# Reading a nanobody interface on the rhodanese domain of a fission yeast phosphatase

The target is the rhodanese domain of tyrosine-protein phosphatase 2 from Schizosaccharomyces pombe, and the binder is a nanobody (VHH). Every structure and binding effect described here comes from computation, and none has been measured.

Target sequence: TESVSWIIDLRLHSKYAVSHIKNAINVSLPTALLRRPSFDIGKVFACIKCNVKVSLDEINAIFLYDSSMAGMNRIYDLVQKFRRGGYSKKIYLLSNGFEAFASSHPDAIV

Starting nanobody: DVQLVESGGGLVQPGGSLRLSCAASESNFGYYYYAWYRQGPGEQRELVAVILPGGVTDYADSVKGRFTISRDNAKNMVYLLMSNLRPEDTAVYYCNRESTDPWGQGTQVTVSS

Backbone model:
């Protein structure tokens, strides 16, 4: 099977470096940039040092998370960038944030 | 912990140029985004330019086309090249990592005829 999903961690890199969901990609950006329409999804992913050779069309699902529910505005801003960039498949939100997920699923954390 | 040291400020005439430097004392420099901020007399601190780990940049509208942010990952340096300076660019300029503490002392840029 060739099912590919992305897990995107919107927290500061300093928090990601301490621990994160296994296989998560860190996308740490100023809130002001996330709100700018001209800062599109292509620019978001240009900063990811990633060997992924998969186009956005090949990603079956995207999971987004921040530190807590307080980060939901930032999550919604990123969702809009995916949709404007043509991503039409499912986007899942970890609305309770990293700490709640890590407490419930310690085996999924690195 | 990161230590940020800004330099390169000074007094310059309108239309002039300056290059600001920011030295960051840390490992993993290449994984962080950095930004230049400025704060004029009696004003709030303003984001001027940002550079992401992959080299993507963005600028405040007030400086677009005149300022260029860059980074040297081998030397742990961030730069701001300021051209065609105007009196309204007068401020203390700060380099910062990911909009968090610590902040450096900043470097004063004064544009006056």
């Amino acid at each position: 099977t060739e099912s590919v999903s992305w897990i995107i961690d919107l927290r500061l890199h300093s928090k990601y470096a301490v621990s994160h969901i296994k296989n998560a990609i860190n996308v740490s950006l100023p809130t002001a940039l996330l709100r700018r329409p001209s800062f599109d999804i292509g620019k978001v992913f240009a900063c990811i040092k990633c060997n992924v050779k998969v186009s956005l069309d090949e990603i079956n699902a995207i999971f987004l998370y921040d530190s807590s529910m307080a980060g939901m505005n930032r999550i919604y801003d990123l969702v809009q960038k995916f949709r404007r960039g043509g991503y039409s498949k499912k986007i899942y939100l970890l609305s309770n944030g990293f700490e709640a997920f890590a407490s419930s699923h310690p085996d999924a954390i690195v | 912990d990161v230590q940020l040291v800004e330099s390169g400020g000074g007094l310059v005439q309108p239309g002039g140029s300056l290059r600001l430097s920011c030295a960051a004392s840390e490992s993993n420099f290449g994984y962080y985004y950095y930004a230049w901020y400025r704060q004029g007399p009696g004003e709030q601190r303003e984001l001027v330019a940002v550079i992401l780990p992959g080299g993507v940049t963005d600028y405040a509208d007030s400086v677009k086309g005149r300022f260029t942010i860059s980074r040297d990952n081998a030397k742990n340096m961030v730069y701001l090249l300021m051209s065609n300076l105007r009196p309204e660019d007068t401020a203390v300029y700060y380099c910062n990592r990911e909009s968090t503490d610590p902040w450096g002392q900043g470097t004063q840029v004064t544009v006056s005829s």

The site combines helix and loop surfaces. The target's L12, H13 and S14 lie at one side, next to S28, L29 and P30. Beyond them, L33, F39, A46 and C47 offer a largely hydrophobic patch, with the basic R36, K43 and K49 nearby. Numbering runs sequentially along each chain, without an antibody scheme.

Mutations are always in the nanobody. Each mutant is built on and compared with the template, meaning the best design so far.

## The CDR loops across the site

The first mutant combines Y31→H, Y33→L and L52→D, and predicted binding is sharply reduced. In the template, Y31 rests against the target's H13, Y33 covers its S28, L29 and P30, and L52 meets its L29, F39 and C47. The mutant cannot be placed confidently, so its own contacts are unknown. Putting a carboxylate among hydrophobic groups is a plausible cost, as is losing the ring at position 33. The starting design remains the template.

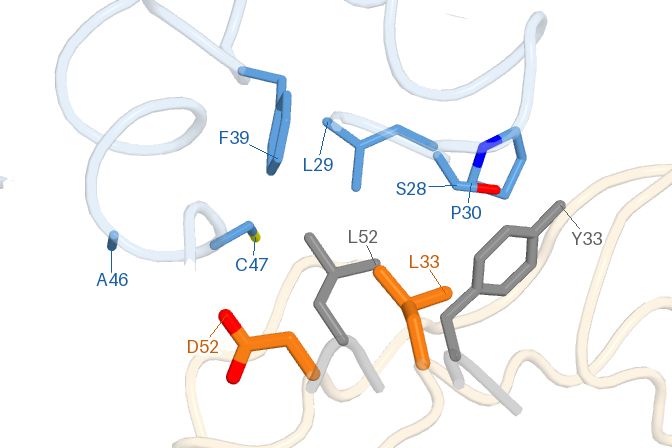
Y33→L and L52→D beside the target's S28, L29, P30, F39, A46 and C47, with old side chains in gray, new ones in orange and target residues in blue. The close-ups each come from a single predicted structure, whose polar contacts are dashed; the text goes by what most predictions agree on, which may be fewer bonds.

With G30→R and E98→Y, computed binding goes down a long way, again without a reliable pose. The binder's G30 only grazes the target's K49. E98 in CDR3 does much more: it lies against the target's L12 and H13 and hydrogen bonds to S28 and the H13 backbone. A bulky tyrosine probably cannot reproduce that arrangement, though the pair does not separate the two effects. Neither mutation is kept.

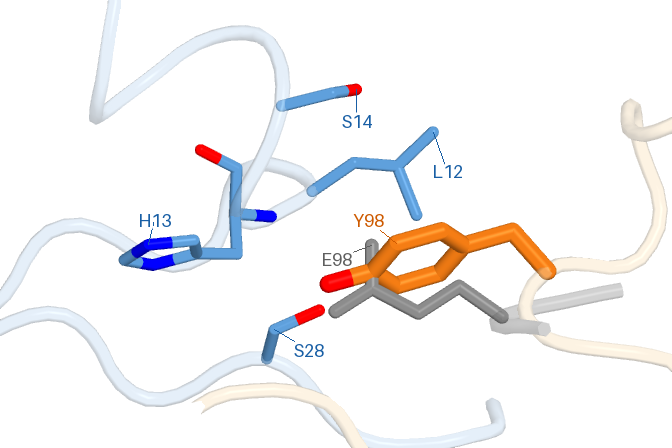
E98→Y near the target's L12, H13, S14 and S28, with the mutant laid onto the template's pose.

Next come Y31→L, L52→T and V56→E, which score far below the template in predicted binding and are dropped. No dependable binding mode emerges. Threonine is shorter and more polar than the leucine that reaches the target's L29, F39 and C47, while glutamate brings charge to where valine touches A46. Both could weaken CDR2's hold on the hydrophobic patch, and the leucine facing H13 may contribute too.

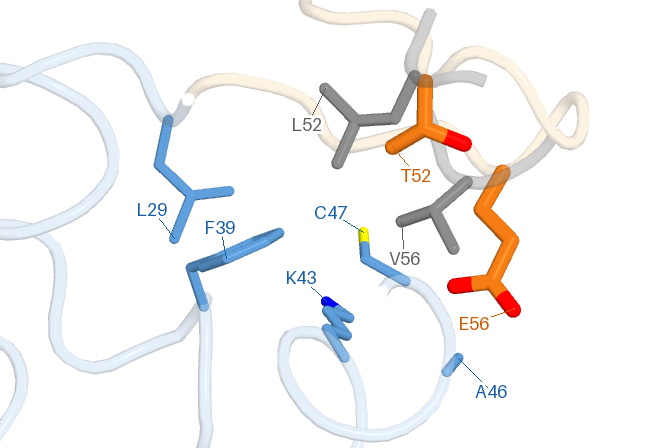
V56→E and L52→T with the target's L29, F39, K43, A46 and C47.

For Y31→N with P53→V, predicted binding is improved. The smaller asparagine still sits against the target's H13, so that contact does not require a ring. P53 only brushed the target's C47 and K49, whereas valine packs against K49, and the binder's L52 now reaches the target's L33. Removing proline may let CDR2 settle more snugly, but either mutation could be responsible. Both enter the template.

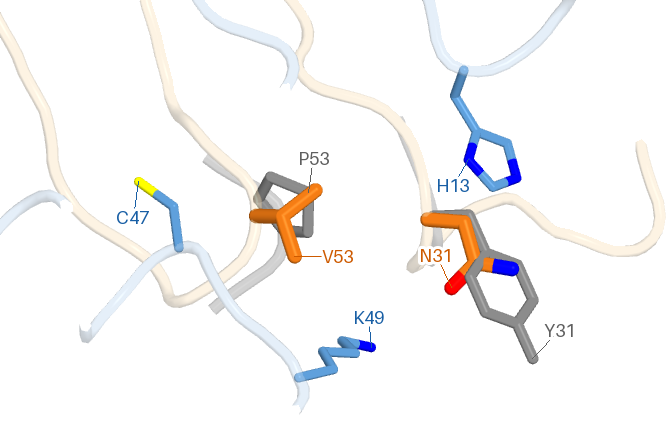
P53→V and Y31→N with the target's H13, C47 and K49.

## CDR1 and CDR3 around the target's L12 and H13

The predicted effect of N31→T, Y33→S and E98→T is strongly negative, and the mutant is discarded with no trustworthy pose. Serine has little of the surface that Y33 lays over the target's S28, L29 and P30. Threonine can form hydrogen bonds, but it is probably too short to make those of E98 with S28 and the H13 backbone. The role of the threonine facing H13 from position 31 is unresolved.

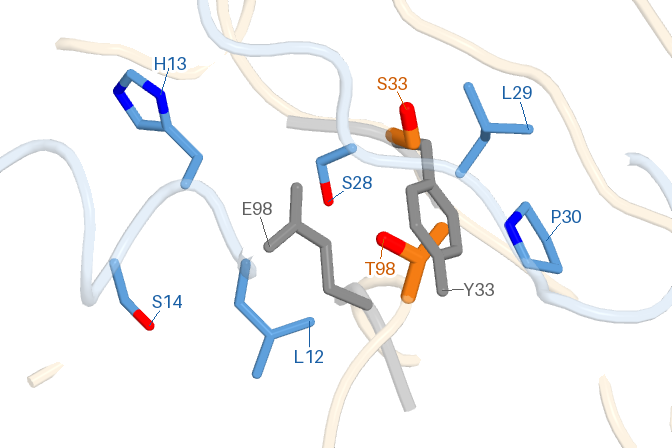
E98→T and Y33→S with the target's L12, H13, S14, S28, L29 and P30, the mutant being laid onto the template's pose.

Y34→W together with T100→V leaves predicted binding essentially unchanged. Neither aromatic residue at position 34 makes a lasting contact with the target, and valine at 100 skims the target's L12 just as threonine does. A neutral result fits such marginal contacts, and the template stays as it is.

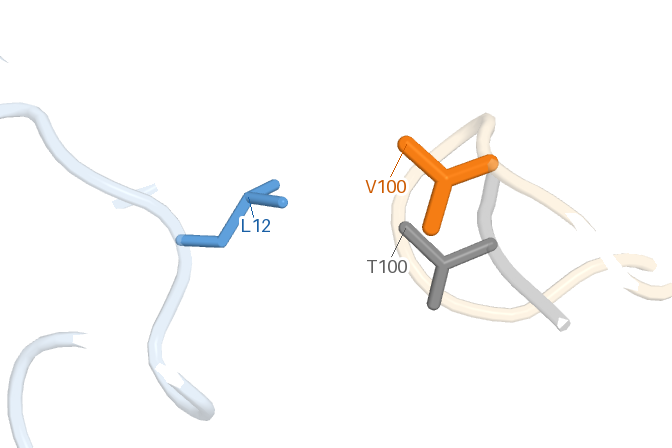
T100→V next to the target's L12.

When T100→V comes with G55→D and S99→G, computed binding goes up. This time V100 packs properly against the target's L12, a good match between hydrophobic side chains, and the binder's V56 gains contact with the target's K43. Positions 55 and 99 have no stable target contact before or after. Since the same valine brought no gain alongside Y34→W, the other mutations may matter here, perhaps with G99 letting CDR3 bend closer. All three are carried forward.

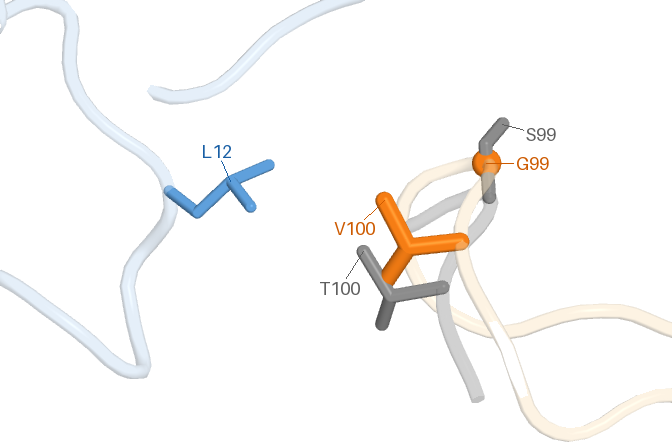
T100→V and S99→G with the target's L12.

The combination G54→N, R97→N and E98→I scores far below the new template in predicted binding, and its position on the target is uncertain. G54 and R97 had only glancing contacts, with the target's A46 and S14 respectively. The likelier culprit is isoleucine at 98, whose side chain cannot hydrogen bond to the target's S28 or H13 backbone. Losing glycine might also strain CDR2. None of these is retained.

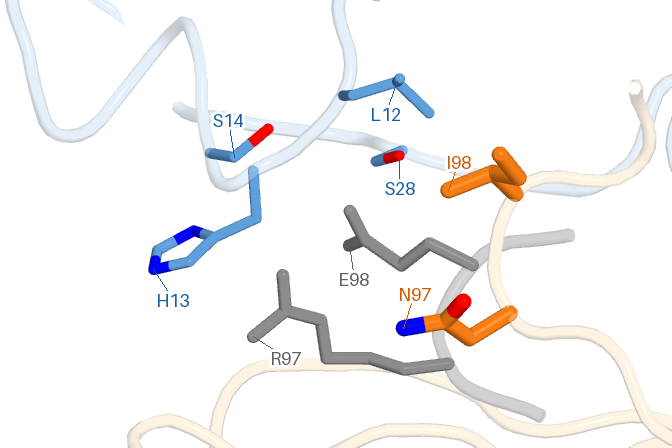
E98→I and R97→N with the target's L12, H13, S14 and S28.

## CDR1 and the CDR2 face toward the target's P30 and L33

G30→T, Y32→S and V50→I make computed binding go down steeply, so they are set aside. Y32 lay against the target's H13 and S14, but serine hardly reaches H13, and the binder's E98 loses its hydrogen bond to the target's S28. Isoleucine at 50 keeps valine's contacts with the target's P30 and L33. T30 makes no steady contact, although the binder's N31 gains a hydrogen bond to the target's K49. The pattern suggests that the Y32 ring helps seat this side of the interface.

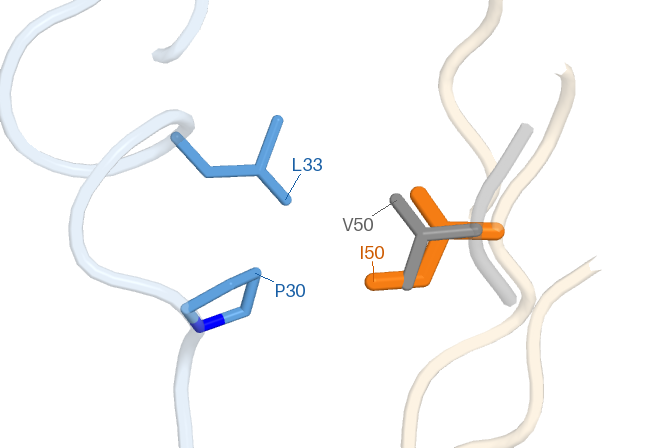
V50→I against the target's P30 and L33.

With Y32→L and D58→F, predicted binding is greatly reduced and no convincing pose is found. Leucine may cover the target's H13 and S14 less well than tyrosine. D58 touches the target's L33 and R36 and forms a salt bridge with R36, which phenylalanine cannot do. Either loss could explain the result, and the template keeps both original residues.

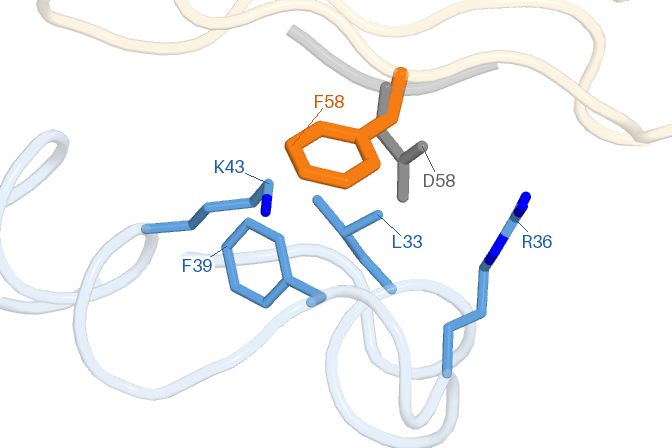
D58→F among the target's L33, R36, F39 and K43.

Pairing G30→R with V50→Y has a positive predicted effect, and this mutant becomes the template. Tyrosine contacts the target's P30 and L33 as valine did, presumably with a broader surface, and aromatic rings often stack well on proline. The binder's N28 gains a hydrogen bond to the target's H13, while L52 trades the target's L29 for P30. V56 loses the target's K43, and Y59 loses a backbone hydrogen bond to the target's R36.

R30 ends up near the target's K49, an unfavorable pairing of like charges. That makes Y50 the more plausible source of the gain, though it is not isolated. R30 is evidently tolerable here, which adds to the suspicion on E98→Y in the earlier pair.

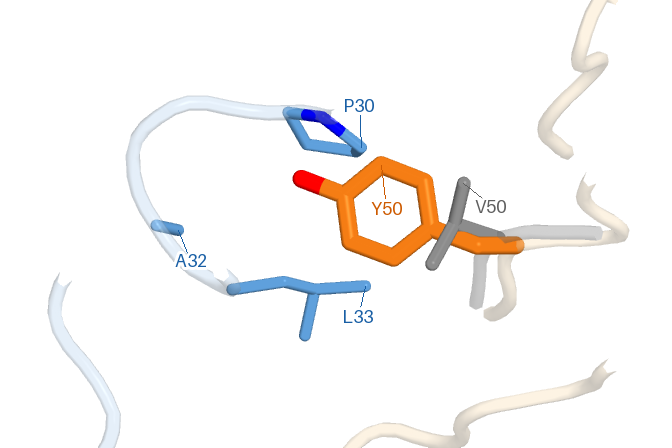
V50→Y with the target's P30, A32 and L33.

## The hydrophobic patch and its rim

L52→I plus G54→K scores far below the template in predicted binding. L52 touches the target's P30, L33, F39 and C47, whereas isoleucine retains only C47. K54 finds no steady partner where glycine grazed the target's A46, and V56 loses the target's C47. Relief of the charge pairing between the binder's R30 and the target's K49 does not compensate. Isoleucine branches closer to the backbone than leucine, so shape may matter as much as hydrophobicity, although the lysine could also displace the loop. Both are rejected.

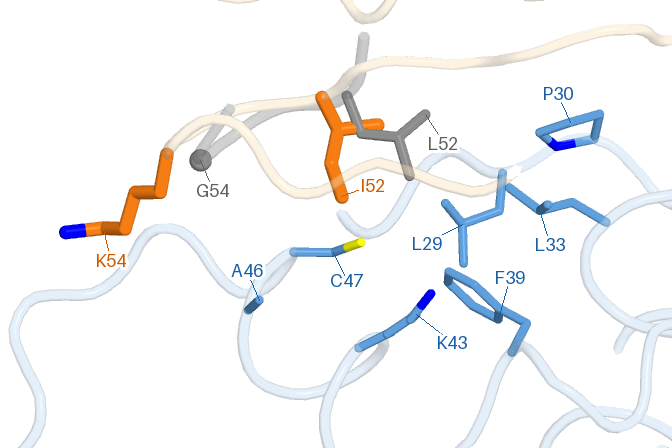
L52→I and G54→K with the target's L29, P30, L33, F39, K43, A46 and C47.

For N28→D and Y33→L, the predicted effect is heavily negative, and neither is adopted. Aspartate preserves the hydrogen bond to the target's H13. Leucine, however, touches only the target's P30, giving up S28 and L29. The binder's E98 swaps its hydrogen bond with the target's S28 for one with S14. The binder's R30 moves away from the target's K49, but its K64 approaches the like-charged R36 of the target. The missing ring seems the best explanation for this shifted fit.

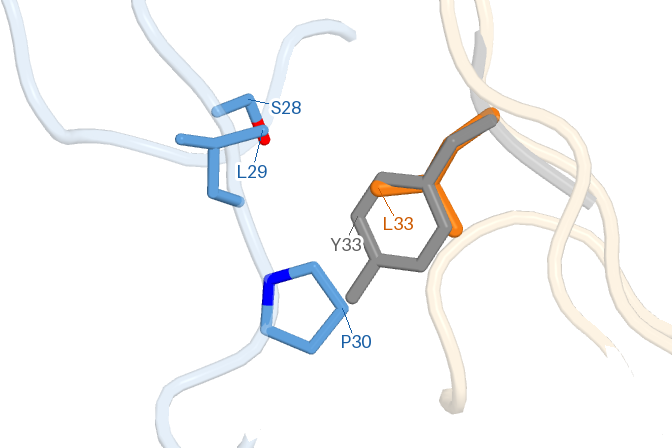
Y33→L over the target's S28, L29 and P30.

Y32→R, Y33→M and L52→R send computed binding far down. The nanobody is modelled in a different pose altogether. R32 hydrogen bonds to the backbone of the target's S95, and M33 rests on the target's Y76. R52 contacts the target's N73, hydrogen bonds to its backbone and forms a salt bridge with D77, while lying near the like-charged R35. These contacts replace the original packing around the target's H13, P30 and F39, showing that a new salt bridge need not mean a better design. The template stands.

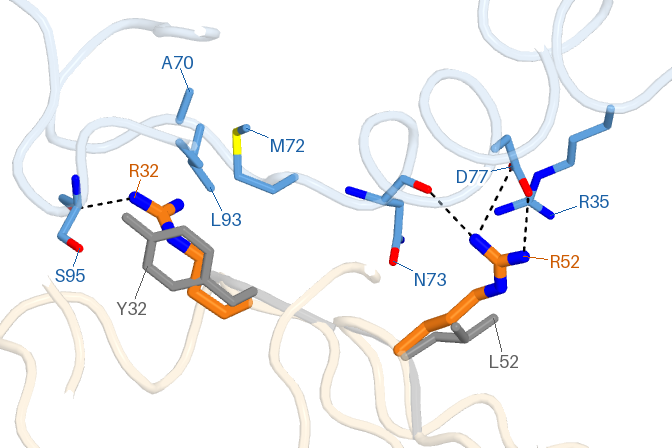
L52→R and Y32→R with the target's R35, A70, M72, N73, D77, L93 and S95, the old binder being laid onto the new pose.

With R30→K and Y33→F, predicted binding is about the same. Phenylalanine keeps tyrosine's packing on the target's S28, L29 and P30, suggesting that the ring matters and the hydroxyl is dispensable. K30 has no persistent target contact, so the like-charge approach to the target's K49 disappears without a net benefit. The template keeps R30 and Y33.

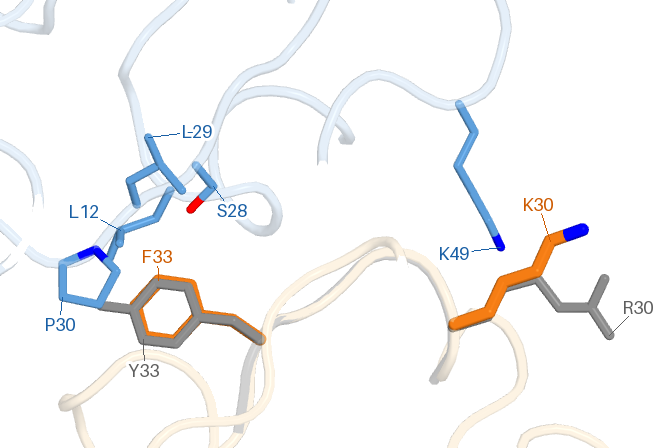
Y33→F and R30→K with the target's L12, S28, L29, P30 and K49.

After N31→T, V53→T and R97→Y, predicted binding is severely reduced, and the mutations are not kept. In the template, N31 touches the target's H13 and hydrogen bonds to its K49, V53 packs against K49, and R97 just brushes the target's S14. The threonines could upset the fit around K49, and tyrosine adds a bulky ring beside E98. With no reliable pose, the contacts cannot settle the cause.

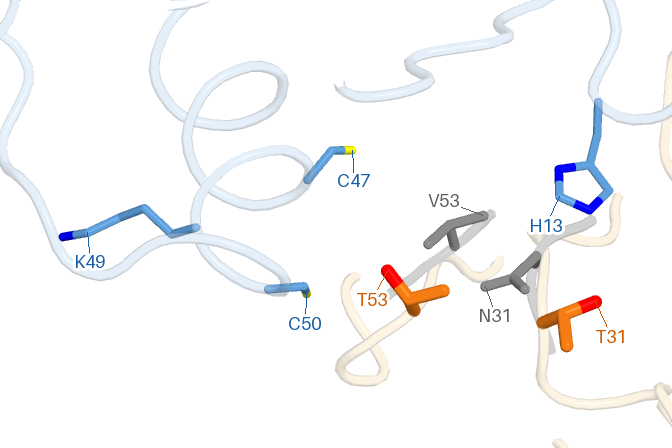
V53→T and N31→T with the target's H13, C47, K49 and C50.

## The whole interface

The best design is the template that emerged from G30→R and V50→Y. It also carries Y31→N, P53→V, G55→D, S99→G and T100→V. Its predicted binding is far above that of the starting nanobody, and the modelled interface is moderately confident.

Final sequence: DVQLVESGGGLVQPGGSLRLSCAASESNFRNYYYAWYRQGPGEQRELVAYILVGDVTDYADSVKGRFTISRDNAKNMVYLLMSNLRPEDTAVYYCNREGVDPWGQGTQVTVSS

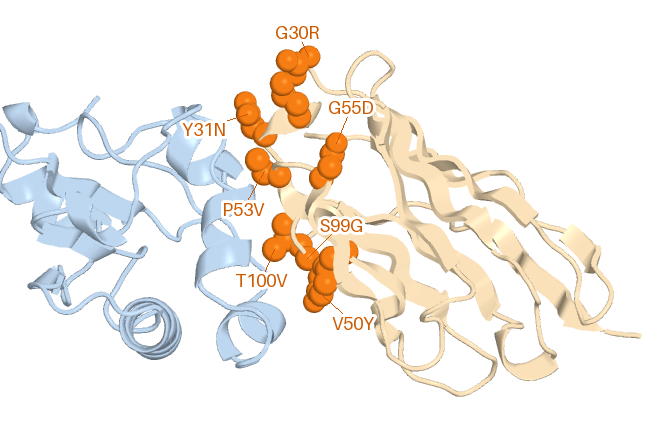
The final complex, with the target in pale blue, the binder in pale orange and the side chains that differ from the start as orange spheres.

## What this target wants from a binder

Because mutations always came in groups, the preferences at individual positions are inferences. The predictions favor a hydrophobic, partly aromatic core: tyrosine or phenylalanine at binder position 33 over the target's S28, L29 and P30, tyrosine at 50 against its P30 and L33, and leucine at 52 reaching its F39 and C47. Valines at 53, 56 and 100 extend the packing to the target's K49, A46 and L12 respectively.

Around that core, they favor well-placed polar groups. The binder's E98 hydrogen bonds to the target's S28 and H13 backbone, and D58 pairs with the target's R36. In CDR1, the binder's Y32 covers the target's H13 and S14, while N28 and N31 hydrogen bond to its H13 and K49 respectively. Position 30 accommodates either arginine or lysine.

The predictions argue against losing the ring at binder position 32 or 33, putting charged or beta-branched residues at 52, and giving up the carboxylate at 98 or, on thinner evidence, at 58.